# Fitting a nanobody to the surface of eIF1

A surface that mixes nonpolar patches with charged groups poses a chemical problem: a binder must cover the patches without stripping water from charges that it cannot pair. The target here, eukaryotic translation initiation factor eIF1, presents such a surface across its helices and loops. All structures and binding outcomes below are computed predictions, not measurements.

Target sequence: MVGGGLEDPFADAIKGADDDVQDGLVHIRIQQRNGRKTLTTVQGLSAEYDLKKIVRACKKEFACNGTVIEHPEYGEVLQLQGDQRENICQWLTKSGLAKPDQLKVHGF

Starting nanobody: QVQLQESGGGLVQPGGSLRLSCAASGFTLDFFHLYWVRQAPEKGLEWVSTIRAFGGATYYKESVKGRFTVSRDNAKNTLYLQMNSLKPEDAAQYYCATVTYGSNGRPEVYRGQGTQVTVSS

Numbering runs sequentially along each chain, not by an antibody scheme. Target residues are labelled as such, and all others belong to the nanobody. Each mutant is built on the best design so far and compared with it, and only improvements are kept.

## The CDR3 flank and the CDR2 region

V109→F enlarges a CDR3 valine that touches target D8, F10 and A11. The mutant is predicted to bind worse. The ring reaches target A11 and I14, while V37 and V99 lose target I14, suggesting that the added bulk displaces its neighbours.

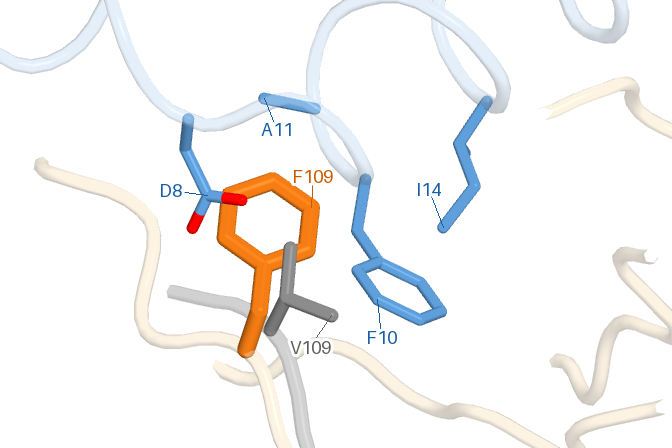
V109→F, with the old side chain gray, the new one orange, and target D8, F10, A11 and I14 blue. Throughout, dashed lines are the polar contacts of just the one model drawn; the discussion ignores those that don't recur across predictions.

F54→Y and Y101→E come together. In CDR2, F54 nestles among target Y49, K53, I54, A57, W91 and L97; in CDR3, Y101 lies against target G96 and K99. The modelled interaction gets weaker. The mutant cannot be placed reliably, so contacts cannot show which mutation is responsible.

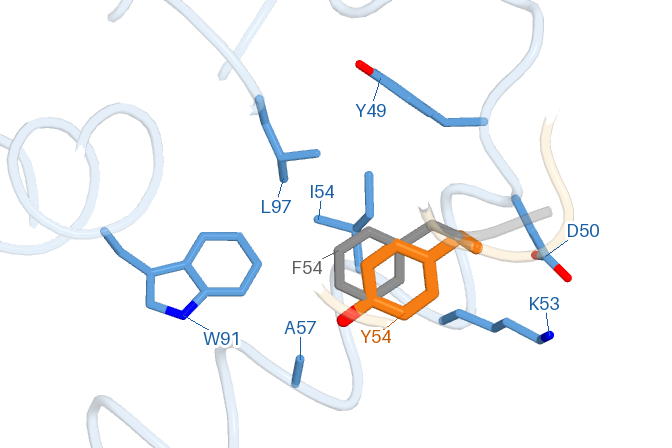
F54→Y, overlaid on the earlier pose, among target Y49, K53, I54, W91 and L97.

R52→K and Y101→S replace a CDR2 arginine, which touches target V21 and pairs with target E48, and the tyrosine beside target G96 and K99. This mutant is inferior by the score. Lysine keeps the salt bridge and meets target Y49, but serine only grazes target T93 and K94. Losing the ring may be costly, although neither mutation is isolated.

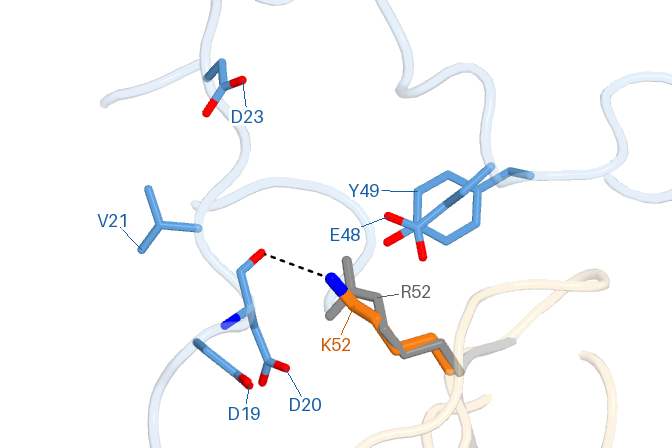
R52→K near target V21, E48 and Y49.

Y35→F alters a CDR1 tyrosine that contacts target I14 and hydrogen-bonds to target D18, while A53→F enlarges a CDR2 alanine just within reach of target Y49 and L97. The mutant is predicted to bind far worse. No trustworthy arrangement emerges; the missing hydroxyl, crowding beside F54, or both could contribute.

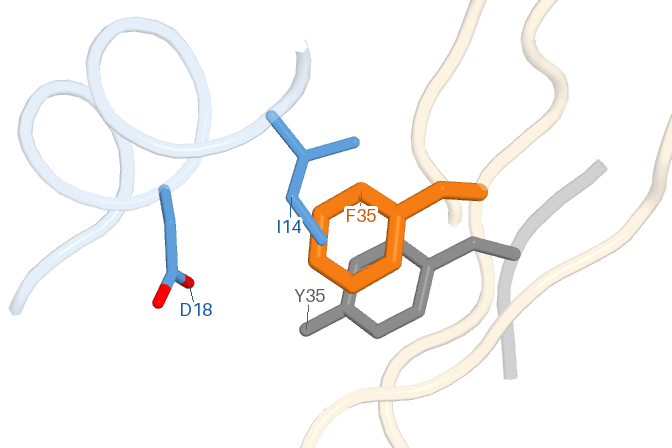
Y35→F beside target I14 and D18.

## The CDR1 and CDR3 loops

H33→M replaces a CDR1 histidine that hydrogen-bonds to target Y49 and the backbone of target G96. The modelled interaction weakens. Methionine touches target G96 and forms a backbone hydrogen bond with target S95, but loses target Y49, probably because it cannot reproduce the ring's polar bonding.

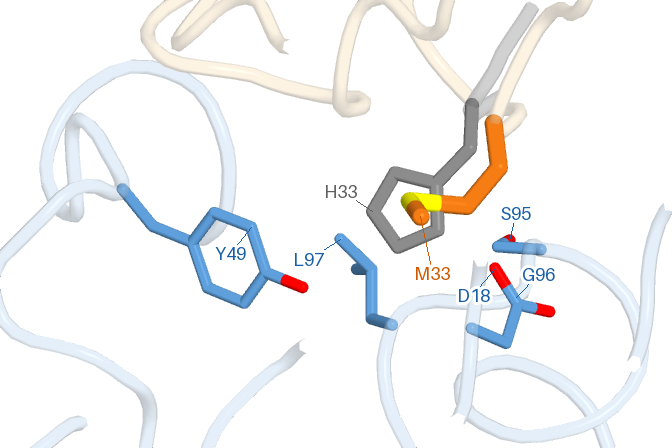
H33→M with target Y49, S95 and G96.

V99→H puts a polar ring at the base of CDR3, where valine touches target I14. This mutant is predicted to bind better and becomes the best design so far. Histidine itself only brushes target S95 and G96. Elsewhere, F31 gains target E61, Y35 gains target A17, and Y59 hydrogen-bonds to target E48, while the salt bridge from D30 to target K53 is among the losses. The benefit may come from a resettling of the whole interface.

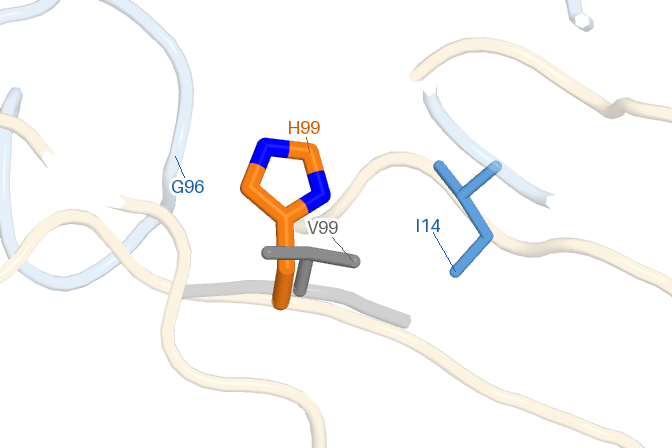
V99→H with target I14 and G96.

Next door, T100→Y enlarges a threonine resting against target K94. By the score, the mutant is inferior. Tyrosine finds no additional partner, while F31 loses target E61 and W91, and Y35 loses target A17. The larger side chain may shift the binder at the expense of CDR1.

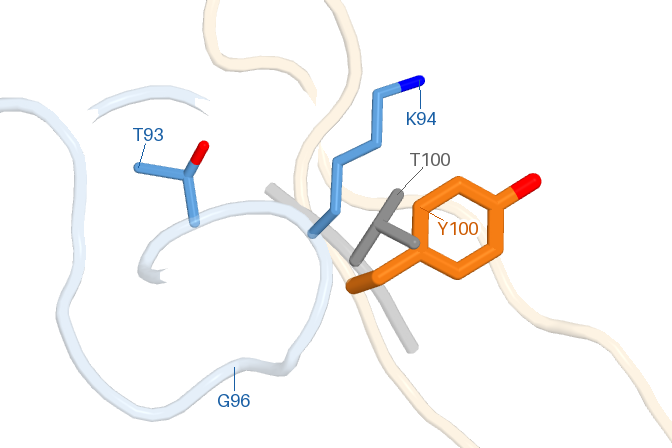
T100→Y beside target T93, K94 and G96.

H33→W and V109→L enlarge both the histidine, now touching target V21 and bonded to target Y49, and the valine against target F10 and A11. The modelled interaction gets much weaker. No dependable pose is found, so crowding at either position remains conjecture.

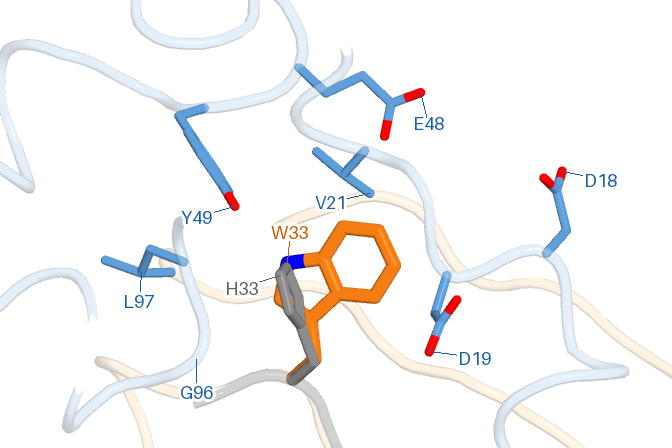
H33→W, overlaid on the earlier pose, near target D18, V21, Y49 and G96.

G105→D adds a carboxylate to CDR3, where glycine makes only faint contact with target K99 and P100. The mutant is predicted to bind worse. Aspartate meets target K99 and hydrogen-bonds to the backbone of target D101, but sits near that residue's negative charge. Repulsion, or the contacts lost by F31, Y35 and Y59, may outweigh the gains.

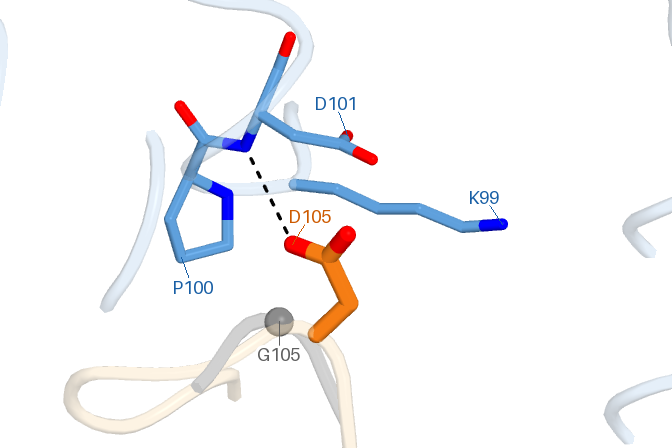
G105→D beside target K99, P100 and D101.

## Around target I14

Y35→H shrinks the CDR1 ring that now covers target I14 and A17. The result is inferior by the score. Histidine retains only target I14, suggesting that it is too small to span both residues.

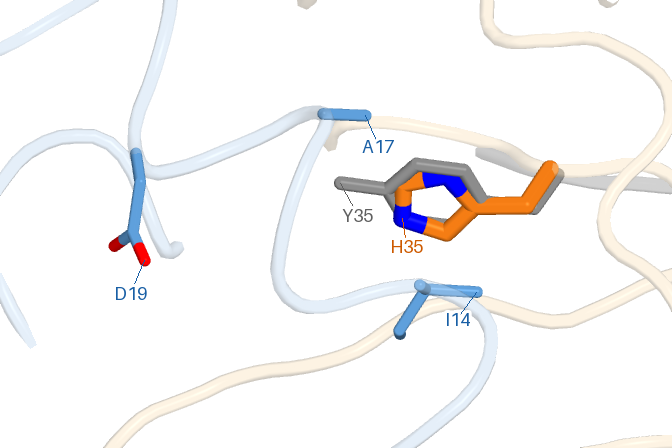
Y35→H with target I14, A17 and D19.

Y35→R exchanges the same tyrosine over target I14 and A17 for a flexible cation. The modelled interaction gets weaker. Arginine keeps target I14 and forms a salt bridge with target D18, but it too misses target A17. A charge pair apparently does not replace the fit of a broad ring.

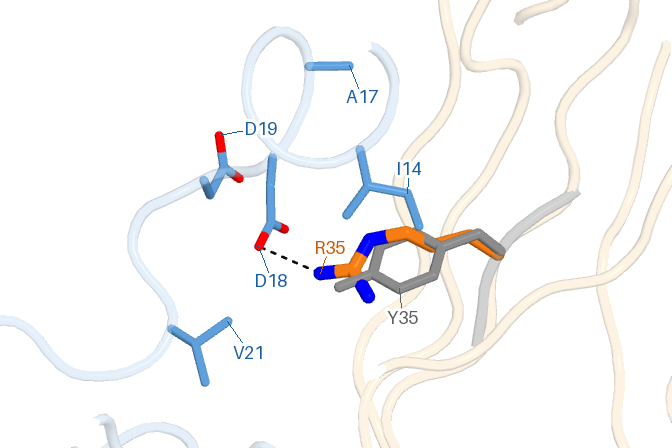
Y35→R with target I14, A17 and D18.

T100→S and P107→K change two CDR3 residues: the threonine against target K94 and a proline with no persistent contact. The mutant is superior by the score, and both mutations are carried forward. Serine keeps target K94, while lysine lies along target I14 and forms a salt bridge with target D19. A hydrocarbon stem with a charged tip plausibly suits this boundary between nonpolar and acidic surfaces, but neither mutation can be credited alone.

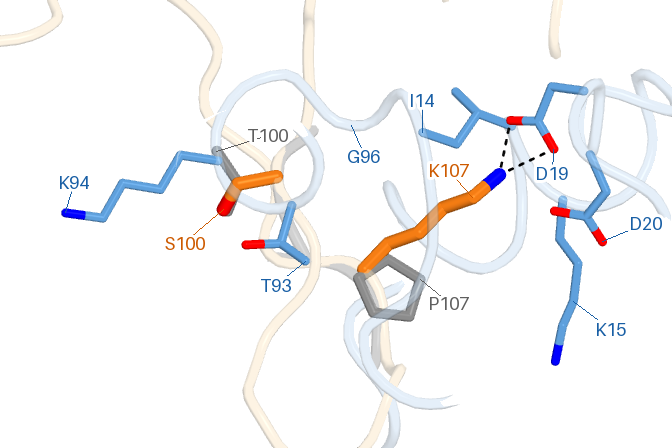
T100→S and P107→K with target I14, D19 and K94.

## The CDR3 edge and the aromatic contacts

G105→E places a longer acid where glycine skims target K99 and P100. Predicted binding is about the same, so glycine stays. Glutamate touches target P100 and, like aspartate, bonds to the backbone of target D101 while approaching its charge. Attraction and repulsion may roughly cancel. Because the parent design has changed, length alone need not explain the difference from aspartate.

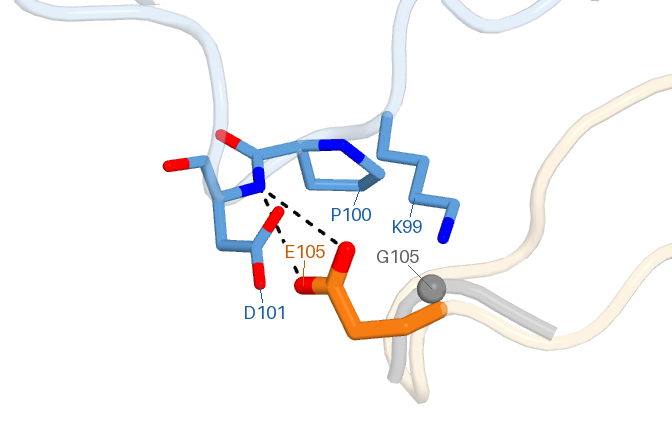
G105→E beside target K99, P100 and D101.

F54→H alters the CDR2 ring seated among target K53, I54, A57, W91 and L97. The mutant is predicted to bind far worse. Histidine contacts target Y49, D50, K53 and I54, leaving target A57, W91 and L97. A smaller, more polar ring probably fills this largely hydrophobic pocket poorly.

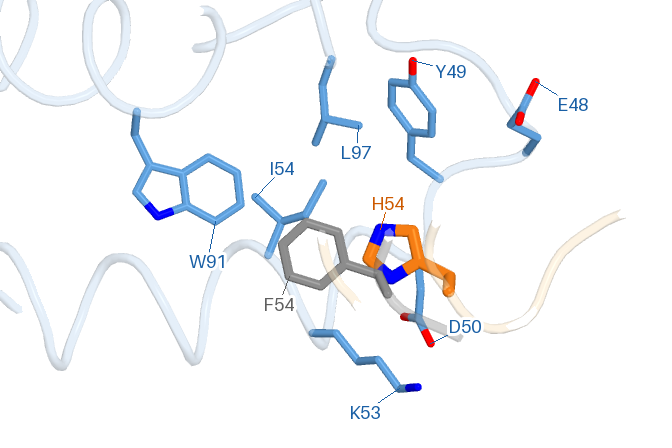
F54→H among target Y49, D50, K53, I54, W91 and L97.

H99→Q replaces the CDR3 histidine, which by now rests against target I14. The modelled interaction becomes much weaker. Glutamine hydrogen-bonds to target D18 instead, while F31 loses target E61 and W91, and Y101 loses target G96. Since histidine also outperforms valine, its ring shape may help position the surrounding loops.

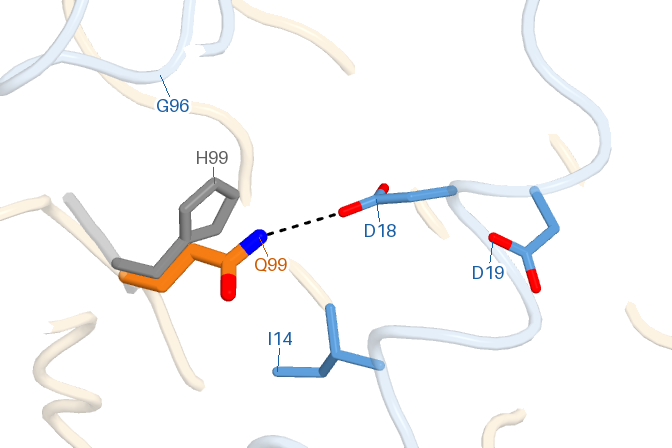
H99→Q with target I14, D18, D19 and G96.

F31→Y adds a hydroxyl to a CDR1 ring touching target A57, E61 and W91. This mutant is predicted to bind better, and the mutation is kept. Tyrosine preserves those contacts and hydrogen-bonds to target E61, while Y35 regains its hydrogen bond to target D18. The likely advantage is a new polar bond at no cost in packing.

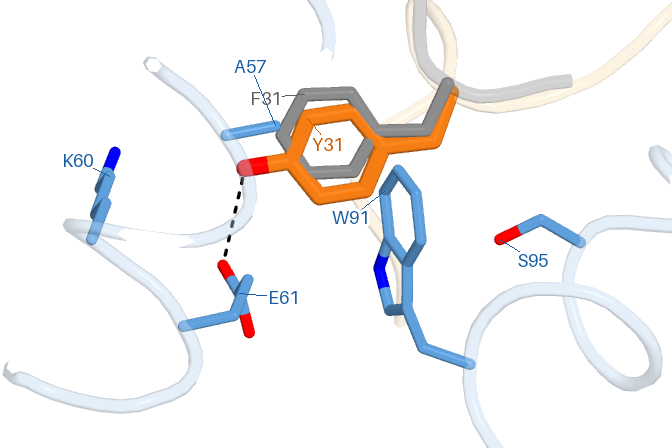
F31→Y beside target A57, E61 and W91.

Y101→F removes a hydroxyl from the CDR3 residue that covers target G96, A98 and K99 and shares a backbone hydrogen bond with target T93. The mutant is comparable by the score, and tyrosine stays. Phenylalanine retains all these contacts, although H33 loses its contact and Y35 its hydrogen bond with target D18. The hydroxyl appears dispensable.

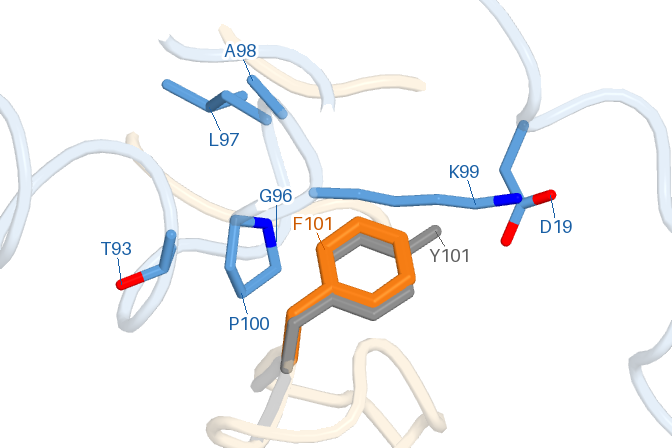
Y101→F with target T93, G96, A98 and K99.

## The whole interface

The best design overall carries F31→Y, V99→H, T100→S and P107→K. It is predicted to bind far better than the starting nanobody, and its interface is modelled with confidence.

Final sequence: QVQLQESGGGLVQPGGSLRLSCAASGFTLDYFHLYWVRQAPEKGLEWVSTIRAFGGATYYKESVKGRFTVSRDNAKNTLYLQMNSLKPEDAAQYYCATHSYGSNGRKEVYRGQGTQVTVSS

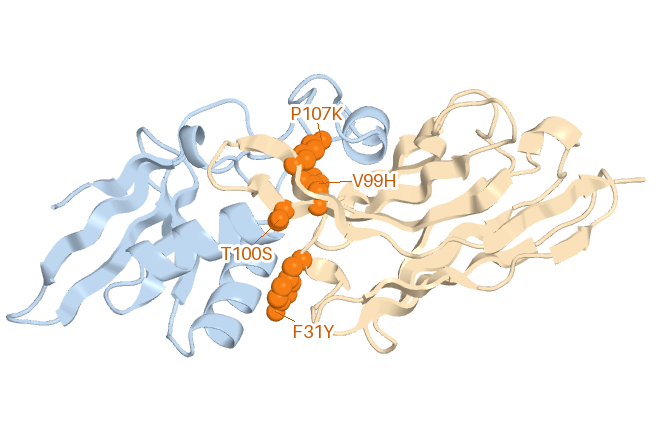
The final complex, with eIF1 pale blue, the nanobody pale orange, and side chains that differ from the start as orange spheres.

The predictions favor a hydrophobic ring at position 54, against target I54, A57 and W91, and a tyrosine at 31 that can also bond to target E61. Position 101 accepts tyrosine or phenylalanine. Histidine is preferred at 33, where it bonds to target Y49, and at 99, beside target I14. Tyrosine suits 35, spanning target I14, A17 and D18. A small residue at 100 is favored jointly with a lysine at 107 facing target D18 and D19. Compact V109 joins the untested framework residues V37, L45, Y95 and R111 around target F10.

The predictions disfavor bulky rings at 100 and 109, histidine at 54, glutamine at 99 and methionine at 33, and they offer no reward for an acid near target D101. New hydrogen bonds and salt bridges appear most useful when they leave the existing packing in place.